# Side-chain swaps in a minibinder against a bacterial antidote protein

Target, a bacterial addiction module antidote protein: MKKTVTSRYDVAEHLRTPEEMAAYLEACMEEAEGDAAFIAKALGDIARARGMSQVARDAGVSRESLYKALSGERTPGFDTVLKVMAALGLKLHAEVVHIPNHAQAHKDNVEQKTEDAHDAGK

Starting binder, 91 residues: MDLFEGLPPYQREYLMFIISHVAERAGYTLEEVMSWPEEKQREFYEKYGPDIERLFRSMRKLFEGGVAYESLSEEDKKNYRILVRALQDVQ

The predicted pose of the binder on its target:
Amino acid sequence: MKKTVTSRYDVAEHLRTPEEMAAYLEACMEEAEGDAAFIAKALGDIARARGMSQVARDAGVSRESLYKALSGERTPGFDTVLKVMAALGLKLHAEVVHIPNHAQAHKDNVEQKTEDAHDAGK
Amino acid sequence: MDLFEGLPPYQREYLMFIISHVAERAGYTLEEVMSWPEEKQREFYEKYGPDIERLFRSMRKLFEGGVAYESLSEEDKKNYRILVRALQDVQ
């Protein structure tokens, strides 16, 4: 007797454009809250969407090494992460996370100027 | 309900995943929901349709608008994070 395992979509099939891939990684980085394996798995999903053999060639690693590094079962070395991101056409940005708390939190809204900032800190 | 009518295939696949996610939180598998008589399926979608629509709307903004994740509202970002967590859990 076999329980029917619900068929799960391969997330790579949902990542069809560079914009979707970038959005997926951004959301995963925020959701991970520092879980490196979660982020590695997200990079693996994107790599499968782009083509594992092509990404491995561009990153200068074997396809087996790439698969293992991005499986989410272990934490890859940071140099591997950087190589993979470059191969995927992605770059890292560092942004300061601000929590504006200079004045009382109940000051009028005129002084609360929310410029459309690009920072995405956690 | 005609939730799938007019959708391109990739949106249909994502909508099916969203329905599966919502069904699982309600205690059902997607297979169970799809096997129900039409009237029972309608009752399910009436009850859980707002959750399904909310999640799907956030996802469509990314696909139809080509917008960056950082340009999404905080609500849309939260909804998409729910979906990516669920997507990772099935792998």

The site ran from the target's Tyr9, His14 and Arg16, along a helix where small alanines lay among glutamates, to Phe38 and Lys41. The binder's first helix faced the Tyr9 end, while its third helix, the following loop and its fourth helix covered the rest.

All structures and binding outcomes here were computed, and none was measured. Each round made one or two swaps in the best design so far, called the template.

## The central helix and its flanks

In round 1, phenylalanine in place of the binder's Tyr80 preserved predicted binding. On the fourth helix, tyrosine had rested against the target's Ala23, Tyr24 and Ala27. Phenylalanine kept only Ala27, but other binder residues gained packing on the target's Leu15 and Glu31, perhaps compensating. The template kept tyrosine.

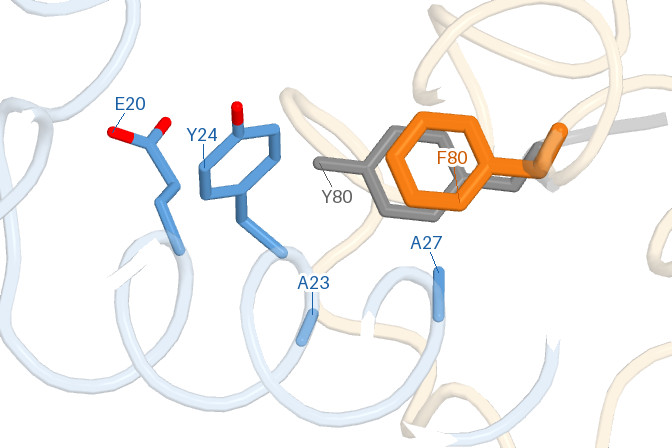
Phenylalanine (orange) in place of Tyr80 (gray), with the target's Glu20, Ala23, Tyr24 and Ala27 in blue. Throughout, dashed lines are the polar contacts of just the one model drawn; a bond that most other predictions lack is treated as absent in the text.

Carrying leucine in place of Gln88, the binder of round 2 was predicted to bind worse than the template. This fourth-helix glutamine had packed against the target's Phe38 and Lys41 and hydrogen-bonded to the Phe38 backbone. Leucine's side chain cannot make that bond, a plausible cost, although the variant could not be placed reliably.

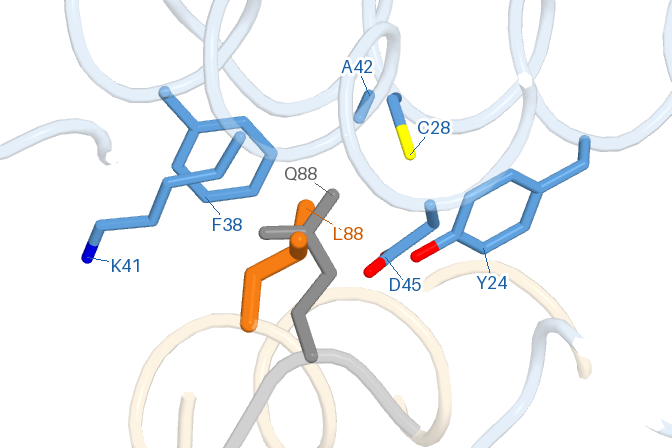
Leucine in place of Gln88, near the target's Phe38 and Lys41.

With methionine in place of the binder's Phe17 in round 3, the target was expected to be bound less well. The first-helix phenylalanine had lain against the target's Tyr9. A flexible chain may have supported that ring less well, but its position was uncertain.

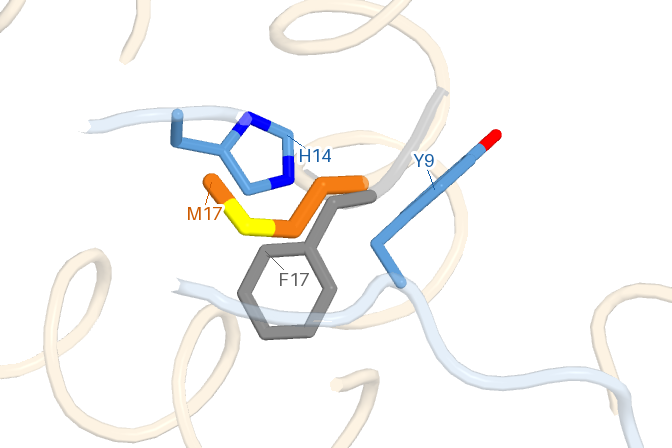
Methionine in place of Phe17, overlaid on the template's pose beside the target's Tyr9 and His14.

When round 4 put tryptophan in place of the binder's Tyr10, predicted binding went down sharply. Tyrosine, early in the first helix, had leaned on the target's Arg16. Tryptophan often stacks well on arginine, so its bulk may have been the difficulty, though no dependable structure confirmed this.

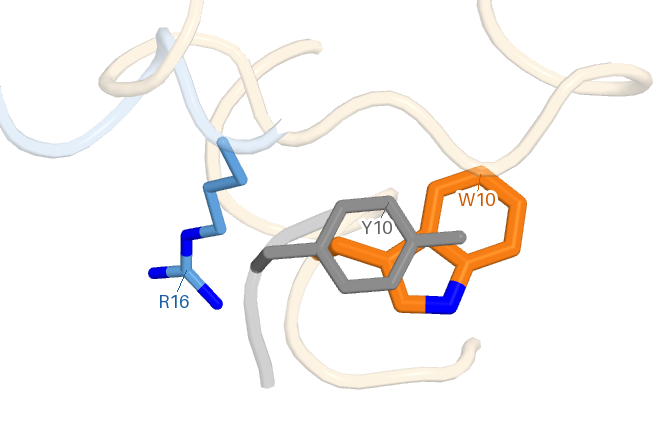
Tryptophan in place of Tyr10, overlaid on the template's pose beside the target's Arg16.

Round 5 tried arginine in place of the binder's Tyr69, which greatly worsened modelled binding. From its loop, tyrosine had covered the target's Ala23, Glu26, Ala27 and Glu30 and hydrogen-bonded to Glu30. The variant had no trustworthy pose, but a positive charge near glutamates seemed a poor substitute for a ring that could cover alanines while offering a hydroxyl.

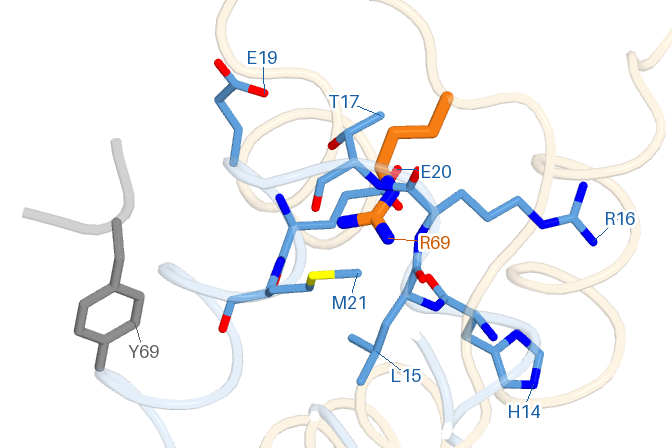
Arginine in place of Tyr69, overlaid on the template's pose, with target residues including Arg16, Glu19 and Glu20.

## Around the target's His14 and Arg16

Built into the template together in round 6, leucine in place of Tyr10 and valine in place of Leu62 greatly loosened predicted binding. Tyr10 had met the target's Arg16, and Leu62, on the third helix, its Ala23. Both swaps made side chains smaller, but the complex was poorly defined and neither could be blamed separately. The starting design remained the template.

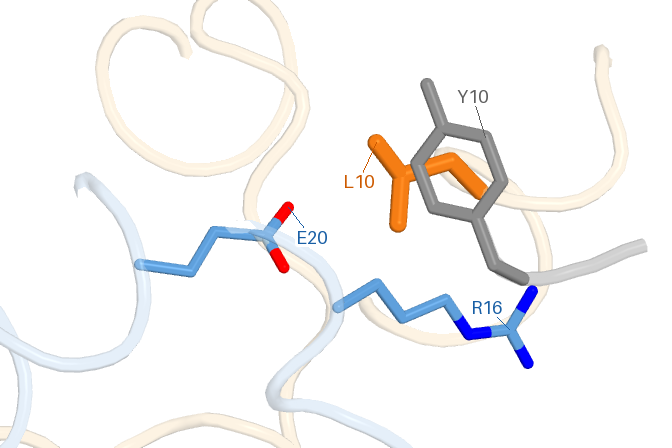
Leucine in place of Tyr10, overlaid on the template's pose near the target's Arg16 and Glu20.

Carrying leucine in place of Tyr10 and alanine in place of Leu87, the binder improved in predicted binding in round 7. Position 10 shifted its packing from the target's Arg16 to His14, and position 87, on the fourth helix, from Val11 to Tyr9. The binder's Glu13 gained a hydrogen bond to the target's His14 and its Arg81 gained packing on Glu31, while its Tyr80 left Ala23. Smaller side chains may have let the helices settle differently, though the credit belonged to the pair. Both swaps entered the template.

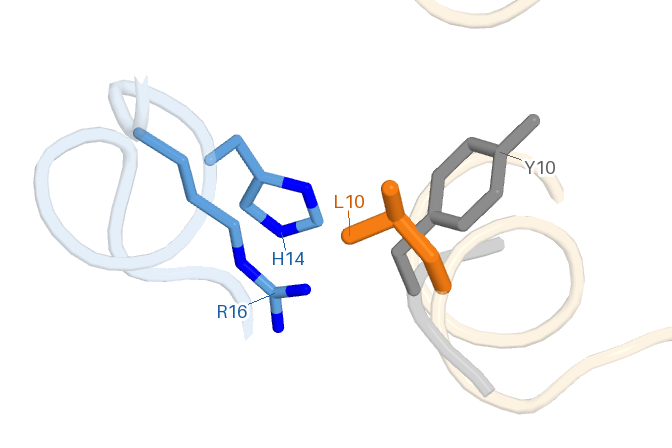
Leucine in place of Tyr10, with the target's His14 and Arg16.

## The target's Glu31 and Phe38

After round 8 put tyrosine in place of the binder's Arg85, the target was predicted to be bound far worse than by the new template. This fourth-helix arginine had packed against the target's Glu31 and Phe38, forming a salt bridge with Glu31 and a hydrogen bond to its backbone. No reliable pose emerged, but a neutral ring could not have supplied the salt bridge.

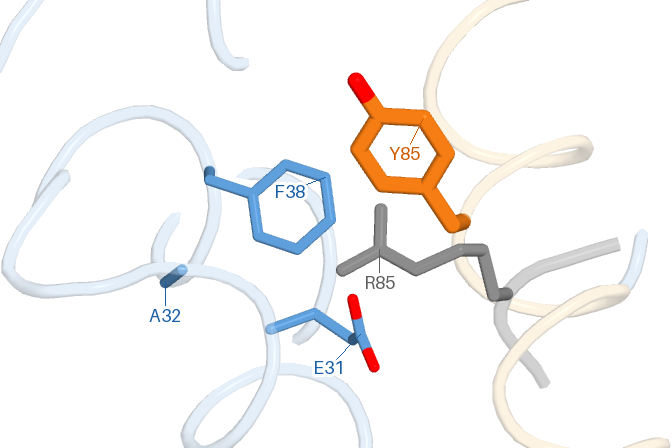
Tyrosine in place of Arg85, with the target's Glu31, Ala32 and Phe38.

With glutamine in place of the same Arg85 in round 9, computed binding went down. Glutamine still touched the target's Glu31 and Phe38 but made neither the salt bridge nor the backbone bond, suggesting that packing alone was insufficient. Elsewhere, the binder's Tyr14 reached the target's Tyr9, and the binder's Glu13 lost its bond to His14. Arginine stayed.

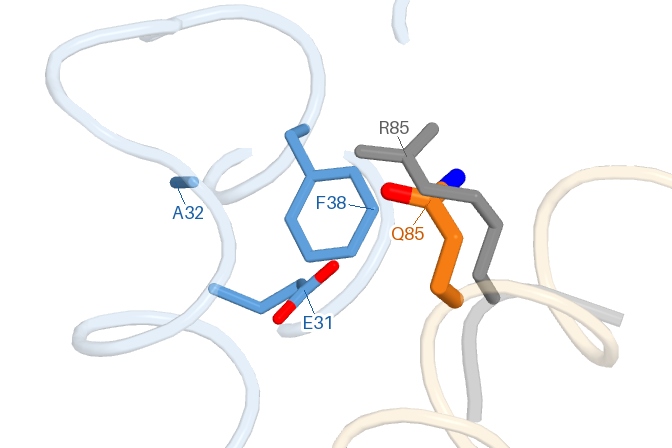
Glutamine in place of Arg85, with the target's Glu31, Ala32 and Phe38.

## The Tyr9 and Phe38 ends of the site

Round 10 tested arginine in place of the binder's Met59, which made predicted binding much worse. In the template, this third-helix methionine lay against the target's Tyr9. Burying a charge where a nonpolar chain had fitted may have been costly, though the new arrangement was unresolved.

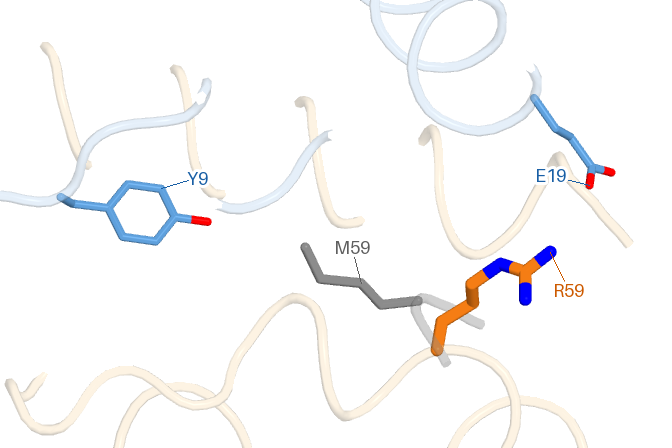
Arginine in place of Met59, with the target's Tyr9 and Glu19.

Introduced into the template in round 11, phenylalanine in place of Tyr14 and leucine in place of Gln88 severely weakened modelled binding. The first-helix tyrosine had rested on the target's His14, and the glutamine had bonded to its Phe38 backbone. Both swaps removed polar groups, and no credible pose resulted. Leucine had already fared poorly alone, so phenylalanine's share was unknown.

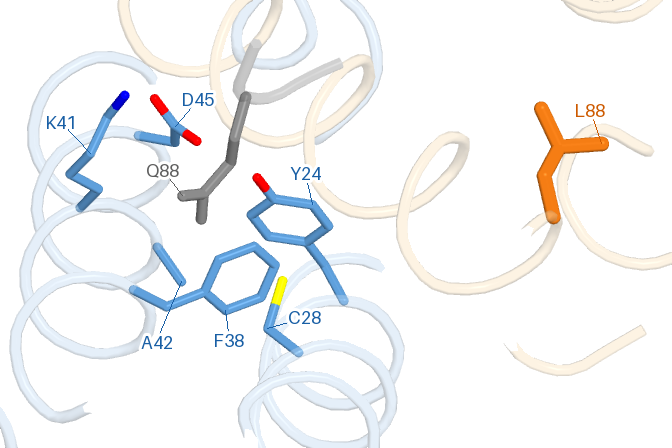
Leucine in place of Gln88, overlaid on the template's pose near the target's Phe38 and Lys41.

Carrying isoleucine in place of Phe17 and lysine in place of Glu43, the binder of round 12 was greatly impaired in predicted binding. Isoleucine still met the target's Tyr9, and position 43, on the third helix, had no steady target contact before or after. The binder's Gln88 and Gln91 even gained hydrogen bonds, to the target's Tyr24 and Val11 backbone respectively. The contacts did not explain the loss.

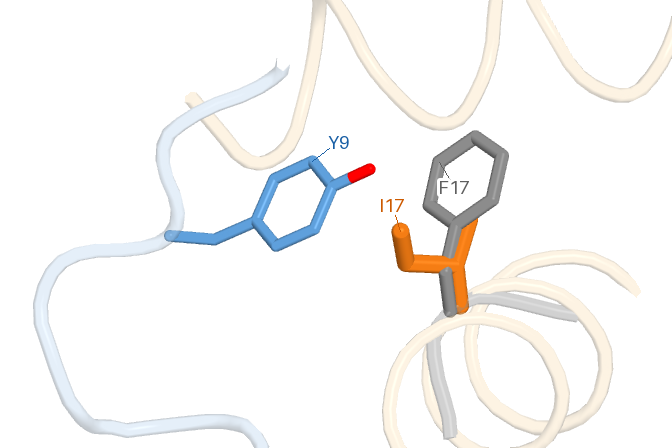
Isoleucine in place of Phe17 beside the target's Tyr9, with the old binder overlaid on the new pose.

With leucine in place of the binder's Gln88 as the sole swap in round 13, the target was expected to be bound far worse. The pose was again uncertain, and losing the bond to the target's Phe38 backbone remained a likely cause. This swap alone could therefore have accounted for round 11. The template was still that of round 7.

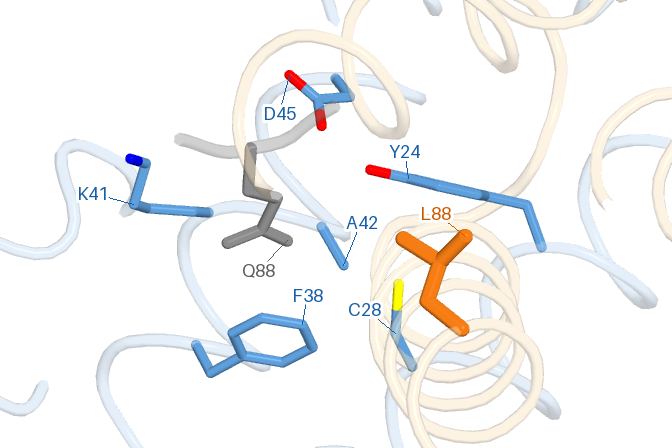
Leucine in place of Gln88, overlaid on the template's pose among the target's Tyr24, Phe38, Lys41 and Asp45.

## From the target's His14 to Ala23

When round 14 put glutamine in place of the binder's Tyr14, predicted binding went up. Tyrosine had only packed against the target's His14, whereas glutamine kept that contact and added a hydrogen bond. Its flexible amide can donate or accept such bonds, which probably suited the histidine ring. The swap joined the template.

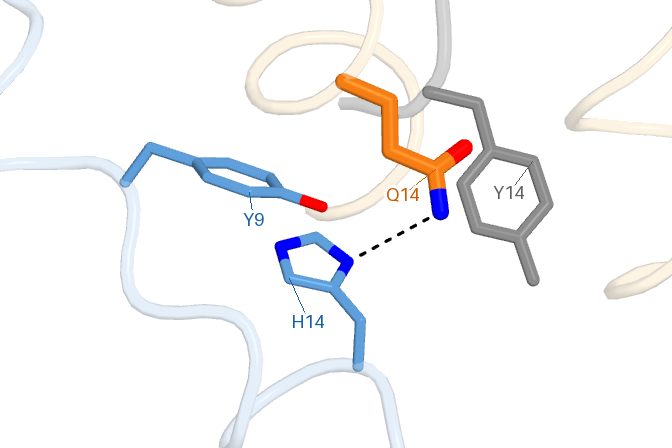
Glutamine in place of Tyr14, with the target's Tyr9 and His14.

Round 15 brought valine in place of the binder's Leu62, which improved modelled binding and was carried forward. Leucine had pressed on the target's Ala23, while valine only grazed Glu20 and Ala23. The binder's Arg81 gained a salt bridge with the target's Glu31, so the benefit may have been indirect. The template now held both swaps from round 6, suggesting that their effect depended on the surrounding sequence.

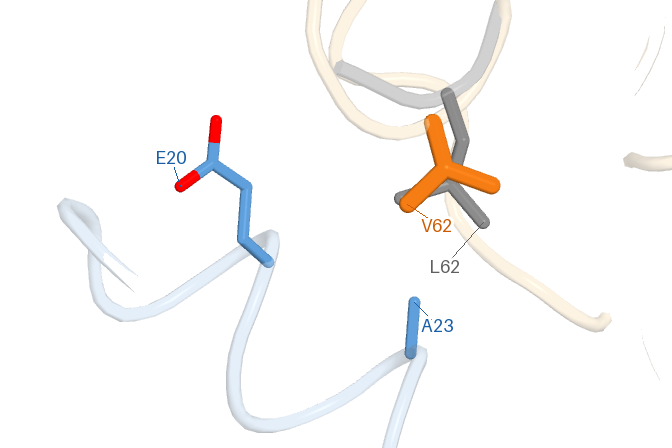
Valine in place of Leu62, with the target's Glu20 and Ala23.

## The target's N-terminal stretch and the binder's fourth helix

Engineered into the template in round 16, serine in place of Val90 preserved predicted binding. Near the end of the fourth helix, valine had merely brushed the target's Thr6, Ser7 and Tyr9, and serine made no lasting contact. The binder's Met16 also came off the target's Val5. These peripheral contacts seemed to matter little, and the template kept valine.

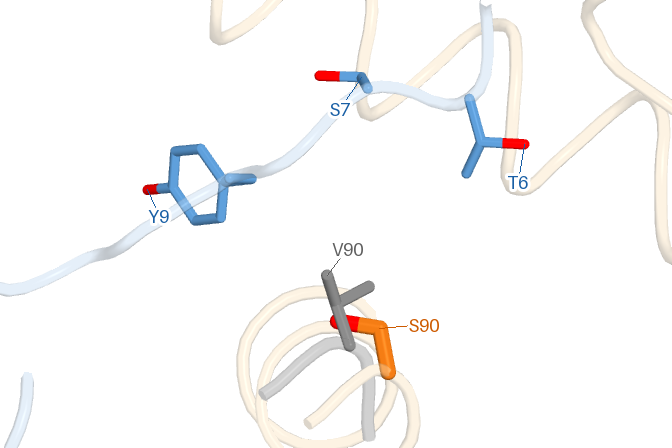
Serine in place of Val90, with the target's Thr6, Ser7 and Tyr9.

Carrying aspartate in place of its Glu13, the binder was about unchanged in computed binding in round 17. The shorter acid still touched the target's His14 and stayed near the like charge of the target's own Glu13. The hydrogen bond to His14 disappeared, as did the binder's Met16 contact with Val5, at little apparent cost. The swap was not adopted.

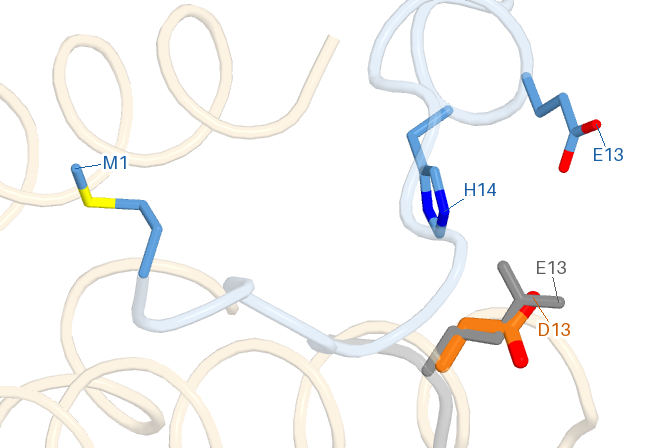
Aspartate in place of the binder's Glu13, with the target's Met1, Glu13 and His14.

After round 18 put lysine in place of the binder's Arg85 and leucine in place of its Gln88, the target was predicted to be bound far worse. Lysine kept only packing on the target's Glu31, forming no salt bridge despite its charge. Leucine retained packing on Phe38 and Lys41 and its own backbone's bond to Lys41, but lost the bond to the Phe38 backbone. The binder's Met16 again left Val5. Lysine's share could not be separated from leucine's, and neither was kept.

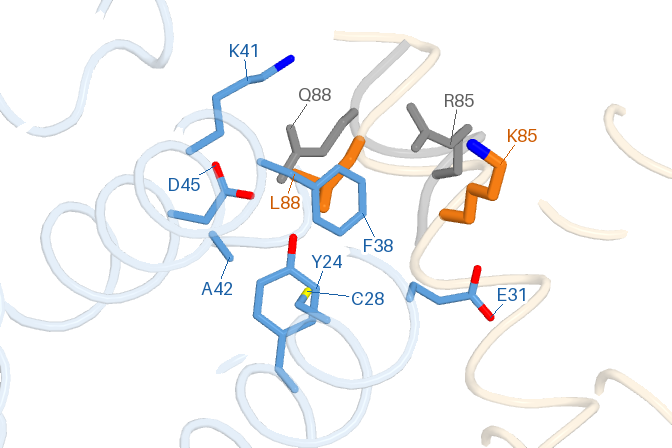
Lysine in place of Arg85 and leucine in place of Gln88, near the target's Glu31, Phe38 and Lys41.

## The whole interface

The best design overall came from round 15: MDLFEGLPPLQREQLMFIISHVAERAGYTLEEVMSWPEEKQREFYEKYGPDIERLFRSMRKVFEGGVAYESLSEEDKKNYRILVRAAQDVQ

It carried leucine in place of Tyr10, glutamine in place of Tyr14, valine in place of Leu62 and alanine in place of Leu87. Its interface was confidently modelled, and its predicted binding was far better than the starting design's.

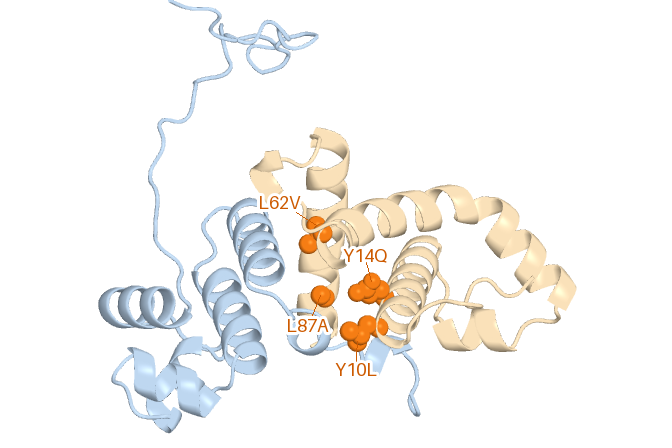
The final complex, with the target pale blue, the binder pale orange and side chains that differ from the start as orange spheres.

The predictions favored a binder that covered the target's Ala23, Tyr24 and Ala27 with Tyr69, an aromatic ring at 80 and Val84. Around that patch they favored specific polar partners: Arg81 and Arg85 for the target's Glu30 and Glu31, Gln88 for its Phe38 backbone, and Gln14 for its His14. Facing the target's Tyr9, they preferred Phe17 and Met59 to the alternatives tried. Smaller nonpolar side chains at binder positions 10, 62 and 87 were favored in combination, while 13 and 90 tolerated the modest changes made.

The predictions argued against tryptophan at binder position 10, methionine at 17, arginine at 59 or 69, tyrosine or glutamine at 85, and leucine at 88. Even on this acidic surface, positive charge appeared useful only where the side chain's shape also fitted.